Client: What is the target?

Consultant: It is a carboxypeptidase-like regulatory domain-containing protein from Flavobacteriales, possibly just one domain of it.

Client: My starting design is a 78-residue minibinder.

The target sequence is: MRRFILYITLFFAASFAYSQDKKVVLDAKLTAVQGFKKIDVATVGLYDGNTKIDSTVTQSGRCFFTLKENKTYKIEFSKTGYVSKHLIIETSDLPEKGKNRYKVKVEVTLFKIRPGLDVDFLKQMPMGIAKYESIYKKIKWDEEYTRSVEEKVIHETLEYHKKYGKKETKENN

The binder sequence is: MEEEEIEEIVEIAEEILERLRESLDEGDDDEFEYWLAILRLLMKNNPDKPDILSEFISELDELIAEYRERKKREEELR

Computed backbone of the complex, before any changes:
Amino acid sequence: MRRFILYITLFFAASFAYSQDKKVVLDAKLTAVQGFKKIDVATVGLYDGNTKIDSTVTQSGRCFFTLKENKTYKIEFSKTGYVSKHLIIETSDLPEKGKNRYKVKVEVTLFKIRPGLDVDFLKQMPMGIAKYESIYKKIKWDEEYTRSVEEKVIHETLEYHKKYGKKETKENN
Amino acid sequence: MEEEEIEEIVEIAEEILERLRESLDEGDDDEFEYWLAILRLLMKNNPDKPDILSEFISELDELIAEYRERKKREEELR
């Protein structure tokens, strides 16, 4: 009886020590175009490199992933009728000493596909890239990069309306 | 140089506000919400220029109030 209890205790202690490997928790939220709090249903795919390793359907526009150390992850957000977006999270270069749990939060806004609006660059360009920054001791999004992608979206939207707005004005004569 | 950038931001904001007004008058909810998201991106990307955008905030608030009132009426009729 006591020997069996001792084995169980050692087994749980070993399991507990093994479970302290470093991990990165992604907390992702989808919002509507106007920043309405939720999109009903969207698909979120998780990739390790080029290999899809998980997929979920959001409930109330929220999802969570636990990511392993020393990987490059792609997270792809999609919904029928909406422009897909993706993110890159690099979990490399975490300090050997220090905390074992890192949090990464992101809010992604999906917008509807519009015929004639050219945002195909979003298939290749991630909306954000996150990696460990030793100065801040956390995994951070590259805000300057994201701003450059968002400026491109603004530019394409304005160009789209220059093309089609002029035709509509002429027709209302 | 900085003056030219400010003029471009103002021109972009004015065009977006015109599109918001047009979308609201036409009853095109998807277009209105799209342009509002674009205006939010413009403001987010220019956080150090609040004085430039302050004049547009009053007009924006009016547009949003009109949009919310119409959406409320549509929901009540349901």

What is the site like?

Consultant: It centres on a target helix bearing Glu150, Ile154, Thr157, Leu158 and His161. Nearby target loops offer hydrophobic Val33, Phe36, Phe111 and Leu117, and positively charged Lys112 and Arg114. Every structure and outcome here is computed, with no experimental confirmation. Each design is compared with the reference, the best so far.

Client: Binder Arg40, in the second helix, only grazes target Val33 and Gln34. Is arginine 40 to asparagine deleterious to binding?

Consultant: No, it is predicted to be advantageous, and becomes the reference. Asn40 hydrogen-bonds to the backbone of target Gln34, and binder Glu33 gains a salt bridge with target Lys37. A short amide probably suits this loop better than a long, charged chain.

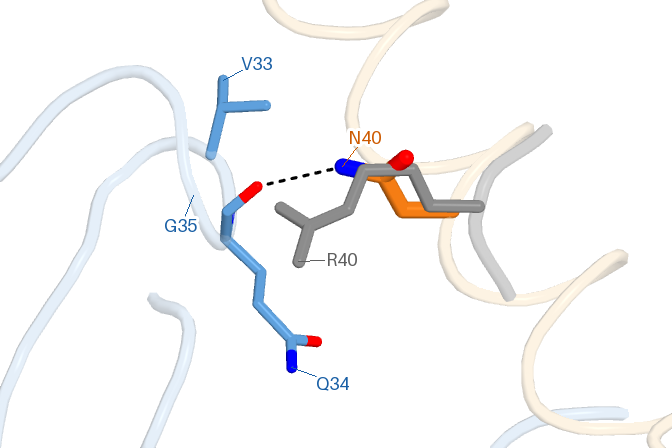
Arginine 40 to asparagine beside target Val33, Gln34 and Gly35, with the old side chain gray, the new one orange and target residues blue. Here and below, any dashes link polar atoms that lie close in one sampled model; the text goes by what most predictions agree on, which may be fewer bonds.

Client: Binder Asp30 and Glu31 form salt bridges with target Lys112 and Arg114, respectively. Is aspartate 30 to glutamate with glutamate 31 to phenylalanine an improvement or a regression?

Consultant: Neither; it is predicted to perform on par, so the reference stays. Glu30 keeps its bridge, while Phe31 trades its own for packing against target Arg114 and Leu117. Binder Asp28 now pairs with that arginine, perhaps compensating.

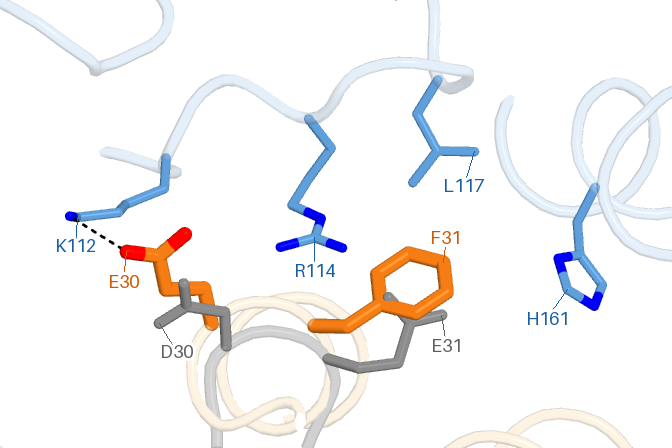
Aspartate 30 to glutamate and glutamate 31 to phenylalanine, with target Lys112, Arg114 and Leu117.

Client: Binder Ile16, in the first helix, just brushes target Leu158. Would you expect isoleucine 16 to tyrosine to loosen the hold?

Consultant: Yes, the predicted hold loosens greatly, and no reliable arrangement emerges. The larger ring may be awkward in these surroundings, but there are no contacts to confirm that.

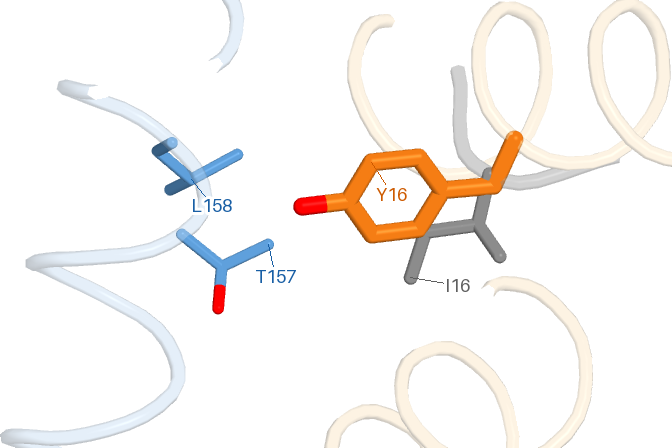
Isoleucine 16 to tyrosine near target Thr157 and Leu158.

Client: Binder Glu26 has no lasting target contact, while Trp35 rests on target Thr157, Leu158 and His161. How does glutamate 26 to arginine with tryptophan 35 to leucine fare?

Consultant: It fares better in the prediction, and both replacements enter the reference. Arg26 still has no steady partner, and Leu35 keeps only target His161. Binder Asp28 and Glu31 gain contacts with target Arg114, though Asn40 loses its hydrogen bond. Shedding bulk may let the helices settle, but either replacement could be responsible.

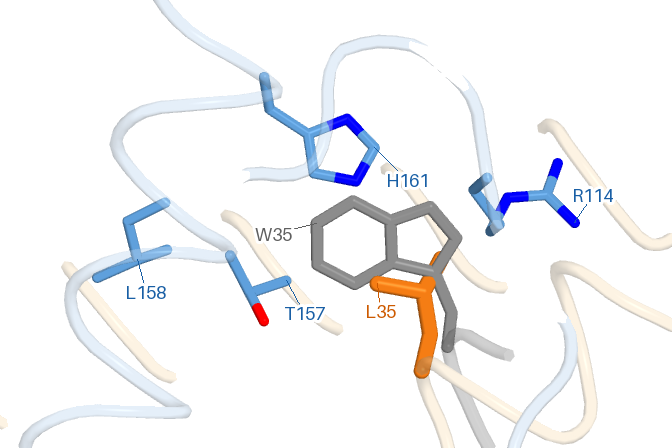
Tryptophan 35 to leucine, with target Thr157, Leu158 and His161.

Client: Binder Tyr34 lies against target Phe111, Leu117 and Thr157, hydrogen-bonding to the threonine. Does the tyrosine 34 to arginine design bind less well?

Consultant: Yes, far less well by prediction, with no dependable placement on the target. A positive charge is probably unwelcome so near target Lys112 and Arg114.

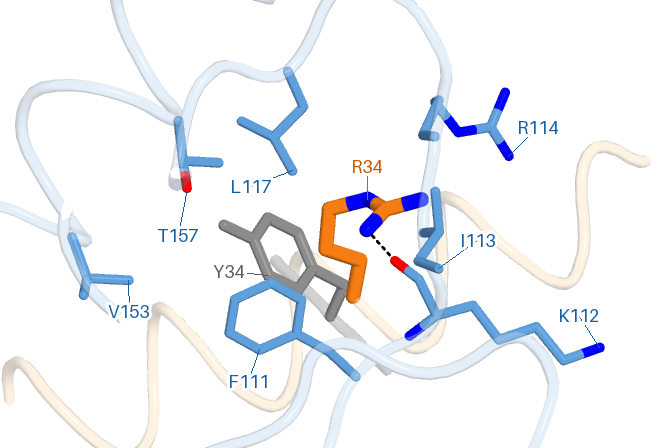
Tyrosine 34 to arginine among target Phe111, Arg114, Leu117 and Thr157.

Client: Binder Asp30 pairs with target Lys37 and Lys112, and Leu35 touches target His161. Does aspartate 30 to asparagine with leucine 35 to isoleucine enhance binding?

Consultant: No, it sharply reduces predicted binding and leaves the binder's position uncertain. Asparagine lacks the charge for those salt bridges, and isoleucine branches close to the helix backbone; either might be costly.

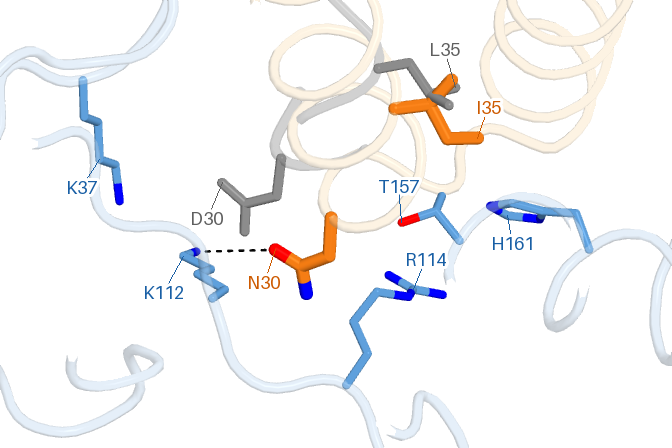
Aspartate 30 to asparagine and leucine 35 to isoleucine, with target Lys37, Lys112 and His161.

Client: Binder Ile16 skims target Leu158, and Arg19 leans on target His161. Is isoleucine 16 to methionine with arginine 19 to serine deleterious?

Consultant: Yes, it is predicted to be deleterious. Met16 does pack against target Leu158, but Ser19 hardly reaches target His161. Losing the long side chain may outweigh the gain, although the effects cannot be separated.

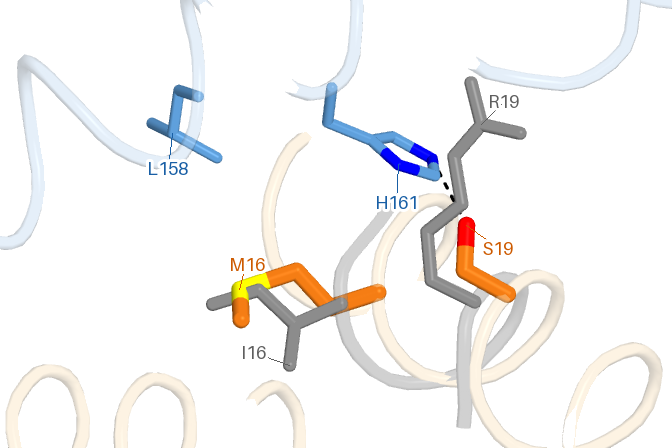
Isoleucine 16 to methionine and arginine 19 to serine, beside target Leu158 and His161.

Client: Binder Tyr34 still touches target Phe111, Leu117 and Thr157, while Asn46, in a loop, has no steady partner. Is tyrosine 34 to glutamate with asparagine 46 to histidine an improvement or a regression?

Consultant: A predicted improvement, and the reference takes both. Glu34 gives up the ring's packing for a salt bridge with target Arg114 and a hydrogen bond to target His161. His46 only brushes target Glu151, while binder Glu15 and Arg19 now reach target Lys162. Complementary charge is a plausible reason, though neither replacement appears alone.

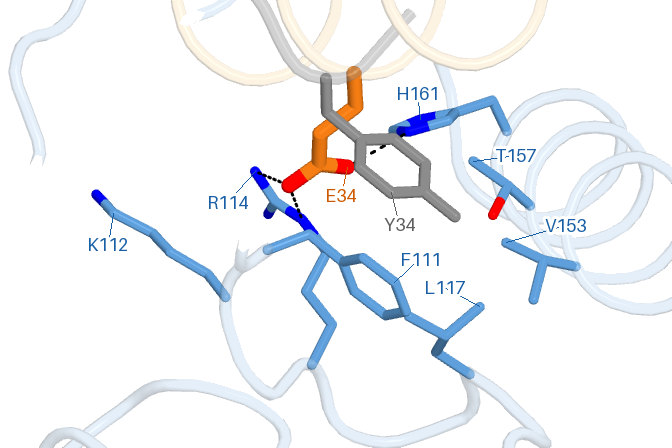
Tyrosine 34 to glutamate among target Phe111, Arg114, Thr157 and His161.

Client: Binder Glu22 makes no regular target contact, and Glu34 engages target Arg114 and His161. Would you expect glutamate 22 to leucine with glutamate 34 to arginine to loosen the hold?

Consultant: Yes, the modelled hold loosens drastically, with no trustworthy complex. Arginine would put like charges together where a salt bridge stood. That fits its earlier showing here, although Leu22 may contribute.

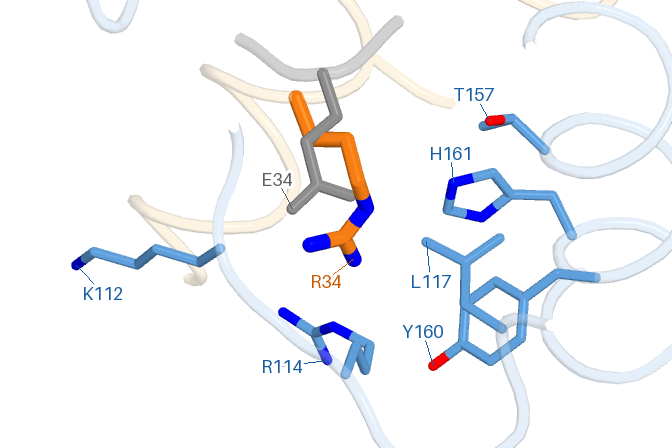
Glutamate 34 to arginine near target Lys112, Arg114 and His161.

Client: Binder Leu41 sits against target Glu150 and Ile154, while Glu22 has no steady partner. How does glutamate 22 to valine with leucine 41 to aspartate fare?

Consultant: It fares much worse in the prediction, and finds no convincing position. Aspartate would remove hydrophobic packing and bring negative charge toward target Glu150. Valine, which favors helices less than glutamate does, could share the cost.

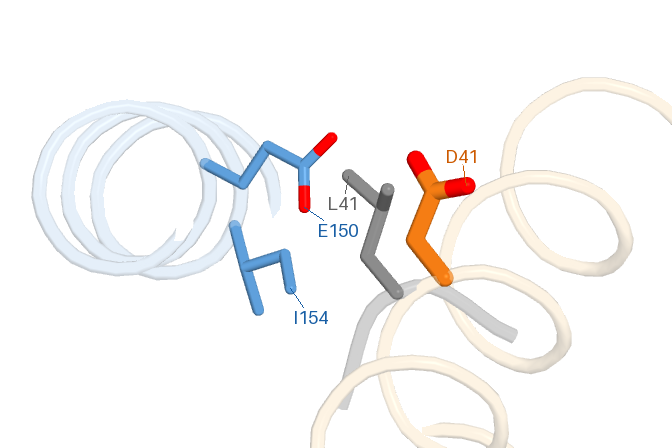
Leucine 41 to aspartate beside target Glu150 and Ile154.

Client: Binder Ile16 now packs against target Leu158, and Leu42 against target Ile154. Does isoleucine 16 to threonine with leucine 42 to tyrosine bind less well?

Consultant: Yes, predicted binding is far weaker. Thr16 scarcely meets target Leu158, Tyr42 keeps target Ile154, and binder Asn45 loses a backbone hydrogen bond to target Arg147. Less hydrophobic surface at one position and more bulk at the other may unsettle the fit.

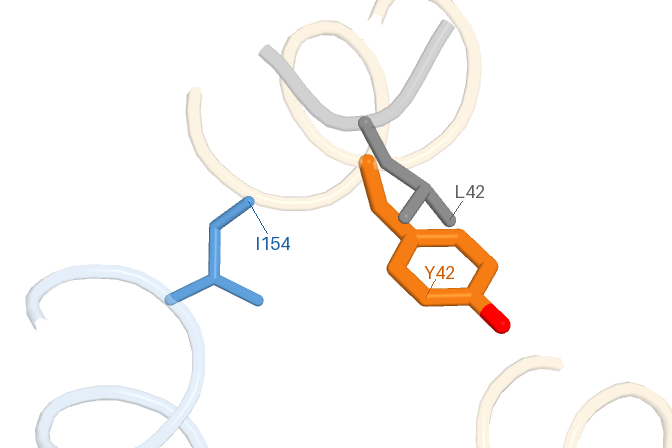
Leucine 42 to tyrosine beside target Ile154.

Client: Binder Ile38 nestles against target Ile154, Thr157 and Leu158. Does isoleucine 38 to phenylalanine enhance binding?

Consultant: No, it greatly reduces computed binding, and no credible docking remains. This position is central to the interface, where a rigid ring probably does not fit.

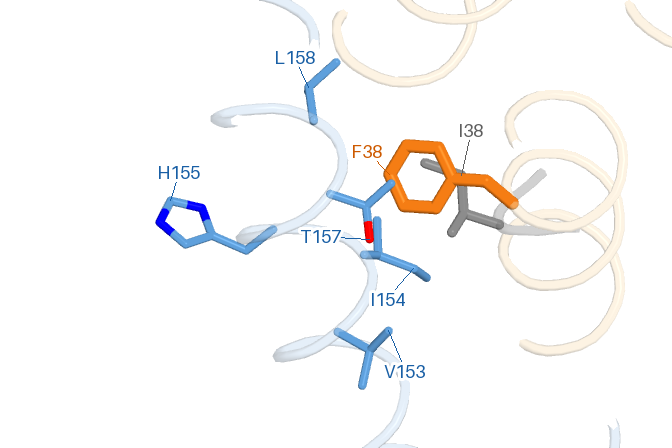
Isoleucine 38 to phenylalanine facing target Ile154, Thr157 and Leu158.

Client: Binder Ile38 has those same partners, and Arg26 has no steady one. Is arginine 26 to asparagine with isoleucine 38 to leucine deleterious?

Consultant: Yes, deleterious by prediction, though less so than phenylalanine. Leu38 retains the same target neighbours and Asn26 gains none, so the contacts do not explain the loss. Isoleucine's exact shape may matter, or the cost may lie at binder position 26.

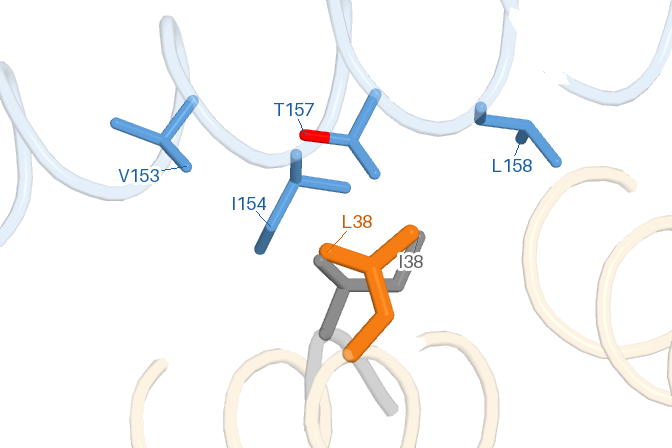
Isoleucine 38 to leucine facing target Ile154, Thr157 and Leu158.

Client: Binder Glu15 touches target Leu158 and Lys162, and Ile16 shares that leucine. Is glutamate 15 to lysine with isoleucine 16 to methionine an improvement or a regression?

Consultant: A large predicted regression, without a reliable bound structure. Lys15 might repel target Lys162, but Met16 also features in an earlier weaker design, so the cause stays open.

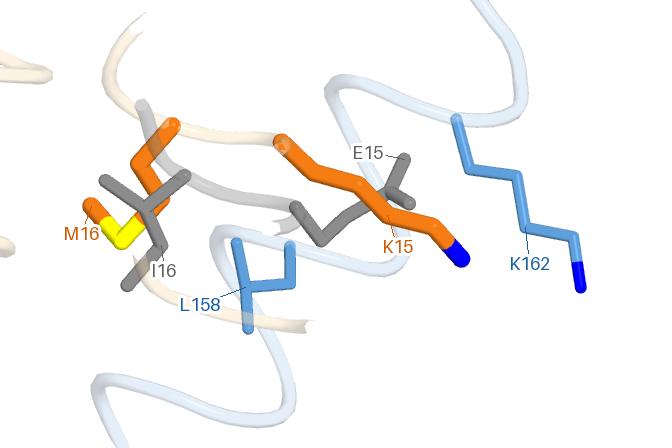
Glutamate 15 to lysine and isoleucine 16 to methionine, near target Leu158 and Lys162.

Client: Binder Glu34 bonds with target Arg114 and His161, and Leu35 rests on that histidine. Would you expect glutamate 34 to leucine with leucine 35 to glycine to loosen the hold?

Consultant: Yes, the expected hold is much looser. Leu34 packs against target Phe111, Leu117, Thr157 and Tyr160, but the polar bonds vanish, and Gly35 has no steady contact. Tyrosine also packs there without such a penalty, so glycine, which destabilizes helices, may bear much of the cost.

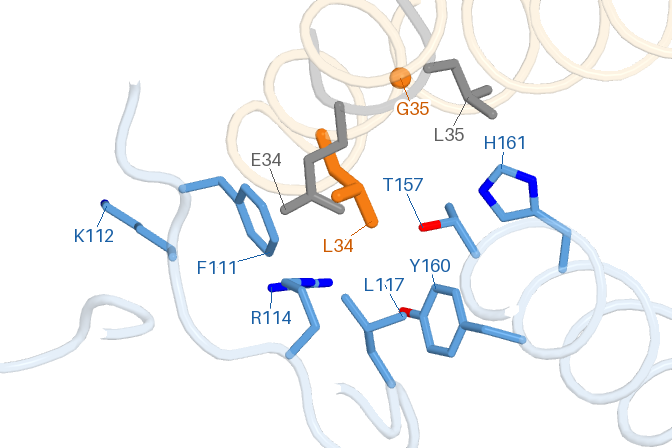
Glutamate 34 to leucine and leucine 35 to glycine, with target Phe111, Arg114, Leu117 and His161.

Client: Binder Leu36 contacts target Val33, Gln34 and Phe36, and Leu42 contacts target Ile154. How does leucine 36 to proline with leucine 42 to isoleucine fare?

Consultant: It fares far worse by computation, with no clear binding position. Proline likely disrupts the binder's main contact helix, though Ile42 cannot be ruled out.

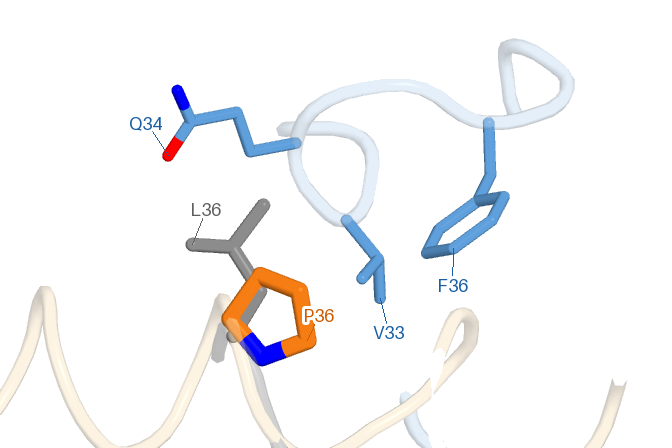
Leucine 36 to proline beside target Val33, Gln34 and Phe36.

Client: Binder Glu31 lies against target His161, and Ala37 barely reaches target Val33. Does glutamate 31 to aspartate with alanine 37 to phenylalanine bind less well?

Consultant: No, it is predicted to bind better, and becomes the reference. Asp31 keeps target His161 and forms a salt bridge with target Arg114. Phe37 packs against target Val33 and Thr109, apparently filling spare room, while binder Glu33 hydrogen-bonds to the backbone of target Gly35. Either replacement, or both, may account for the gain.

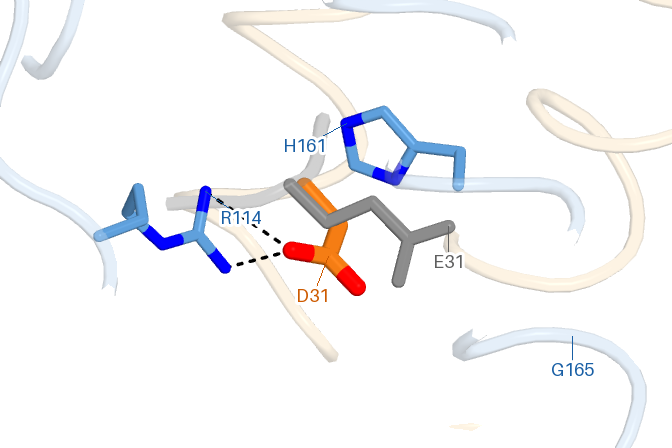
Glutamate 31 to aspartate near target Arg114 and His161.

Client: Binder Ile16 touches target Leu158, and Arg19 spans target His161 and Lys162. Does isoleucine 16 to tyrosine with arginine 19 to leucine enhance binding?

Consultant: No, it reduces predicted binding. Tyr16 is accommodated this time, packing against target Leu158 and hydrogen-bonding to the backbone there and at target Ile154. But Leu19 keeps only target His161, and binder Glu33 loses its bond to target Gly35. The new contacts may come at the expense of the fit elsewhere.

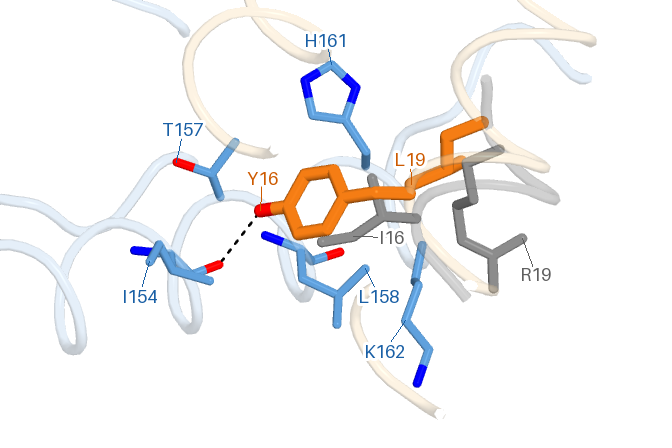
Isoleucine 16 to tyrosine and arginine 19 to leucine, with target Ile154, Leu158, His161 and Lys162.

Client: Which design is best overall?

Consultant: The one that adds Asp31 and Phe37 to the binder's retained Arg26, Glu34, Leu35, Asn40 and His46. It is predicted to bind far better than the start, with a confidently modelled interface.

Its sequence is: MEEEEIEEIVEIAEEILERLRESLDRGDDDDFEELLFILNLLMKNHPDKPDILSEFISELDELIAEYRERKKREEELR

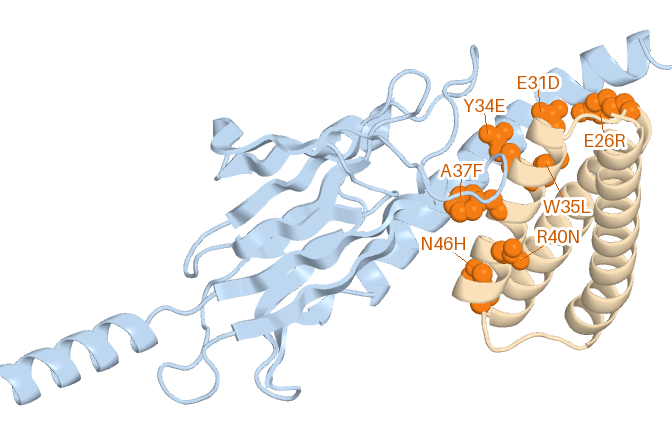
The final complex, with the target pale blue, the binder pale orange and side chains that differ from the start as orange spheres.

Client: So what does this target want from a binder?

Consultant: The predictions favor an aliphatic core, with binder Ile38, Leu41 and Leu42 around target Ile154, Ile16 on target Leu158, and Leu35 on target His161. Binder Leu36 and Phe37 add hydrophobic cover over target Phe36 and Val33.

Around that core, they favor complementary charge: acidic binder residues at 30, 31 and 34 facing target Lys112 and Arg114, Glu15 facing target Lys162, and Lys44 facing target Glu150. Long Arg19 and small, polar Asn40 suit the binder's edges.

They argue most directly against arginine at binder position 34, phenylalanine at 38 and replacing Ile16. On less certain evidence from paired replacements, they also disfavor lysine at 15, aspartate at 41, and glycine or proline within the second helix.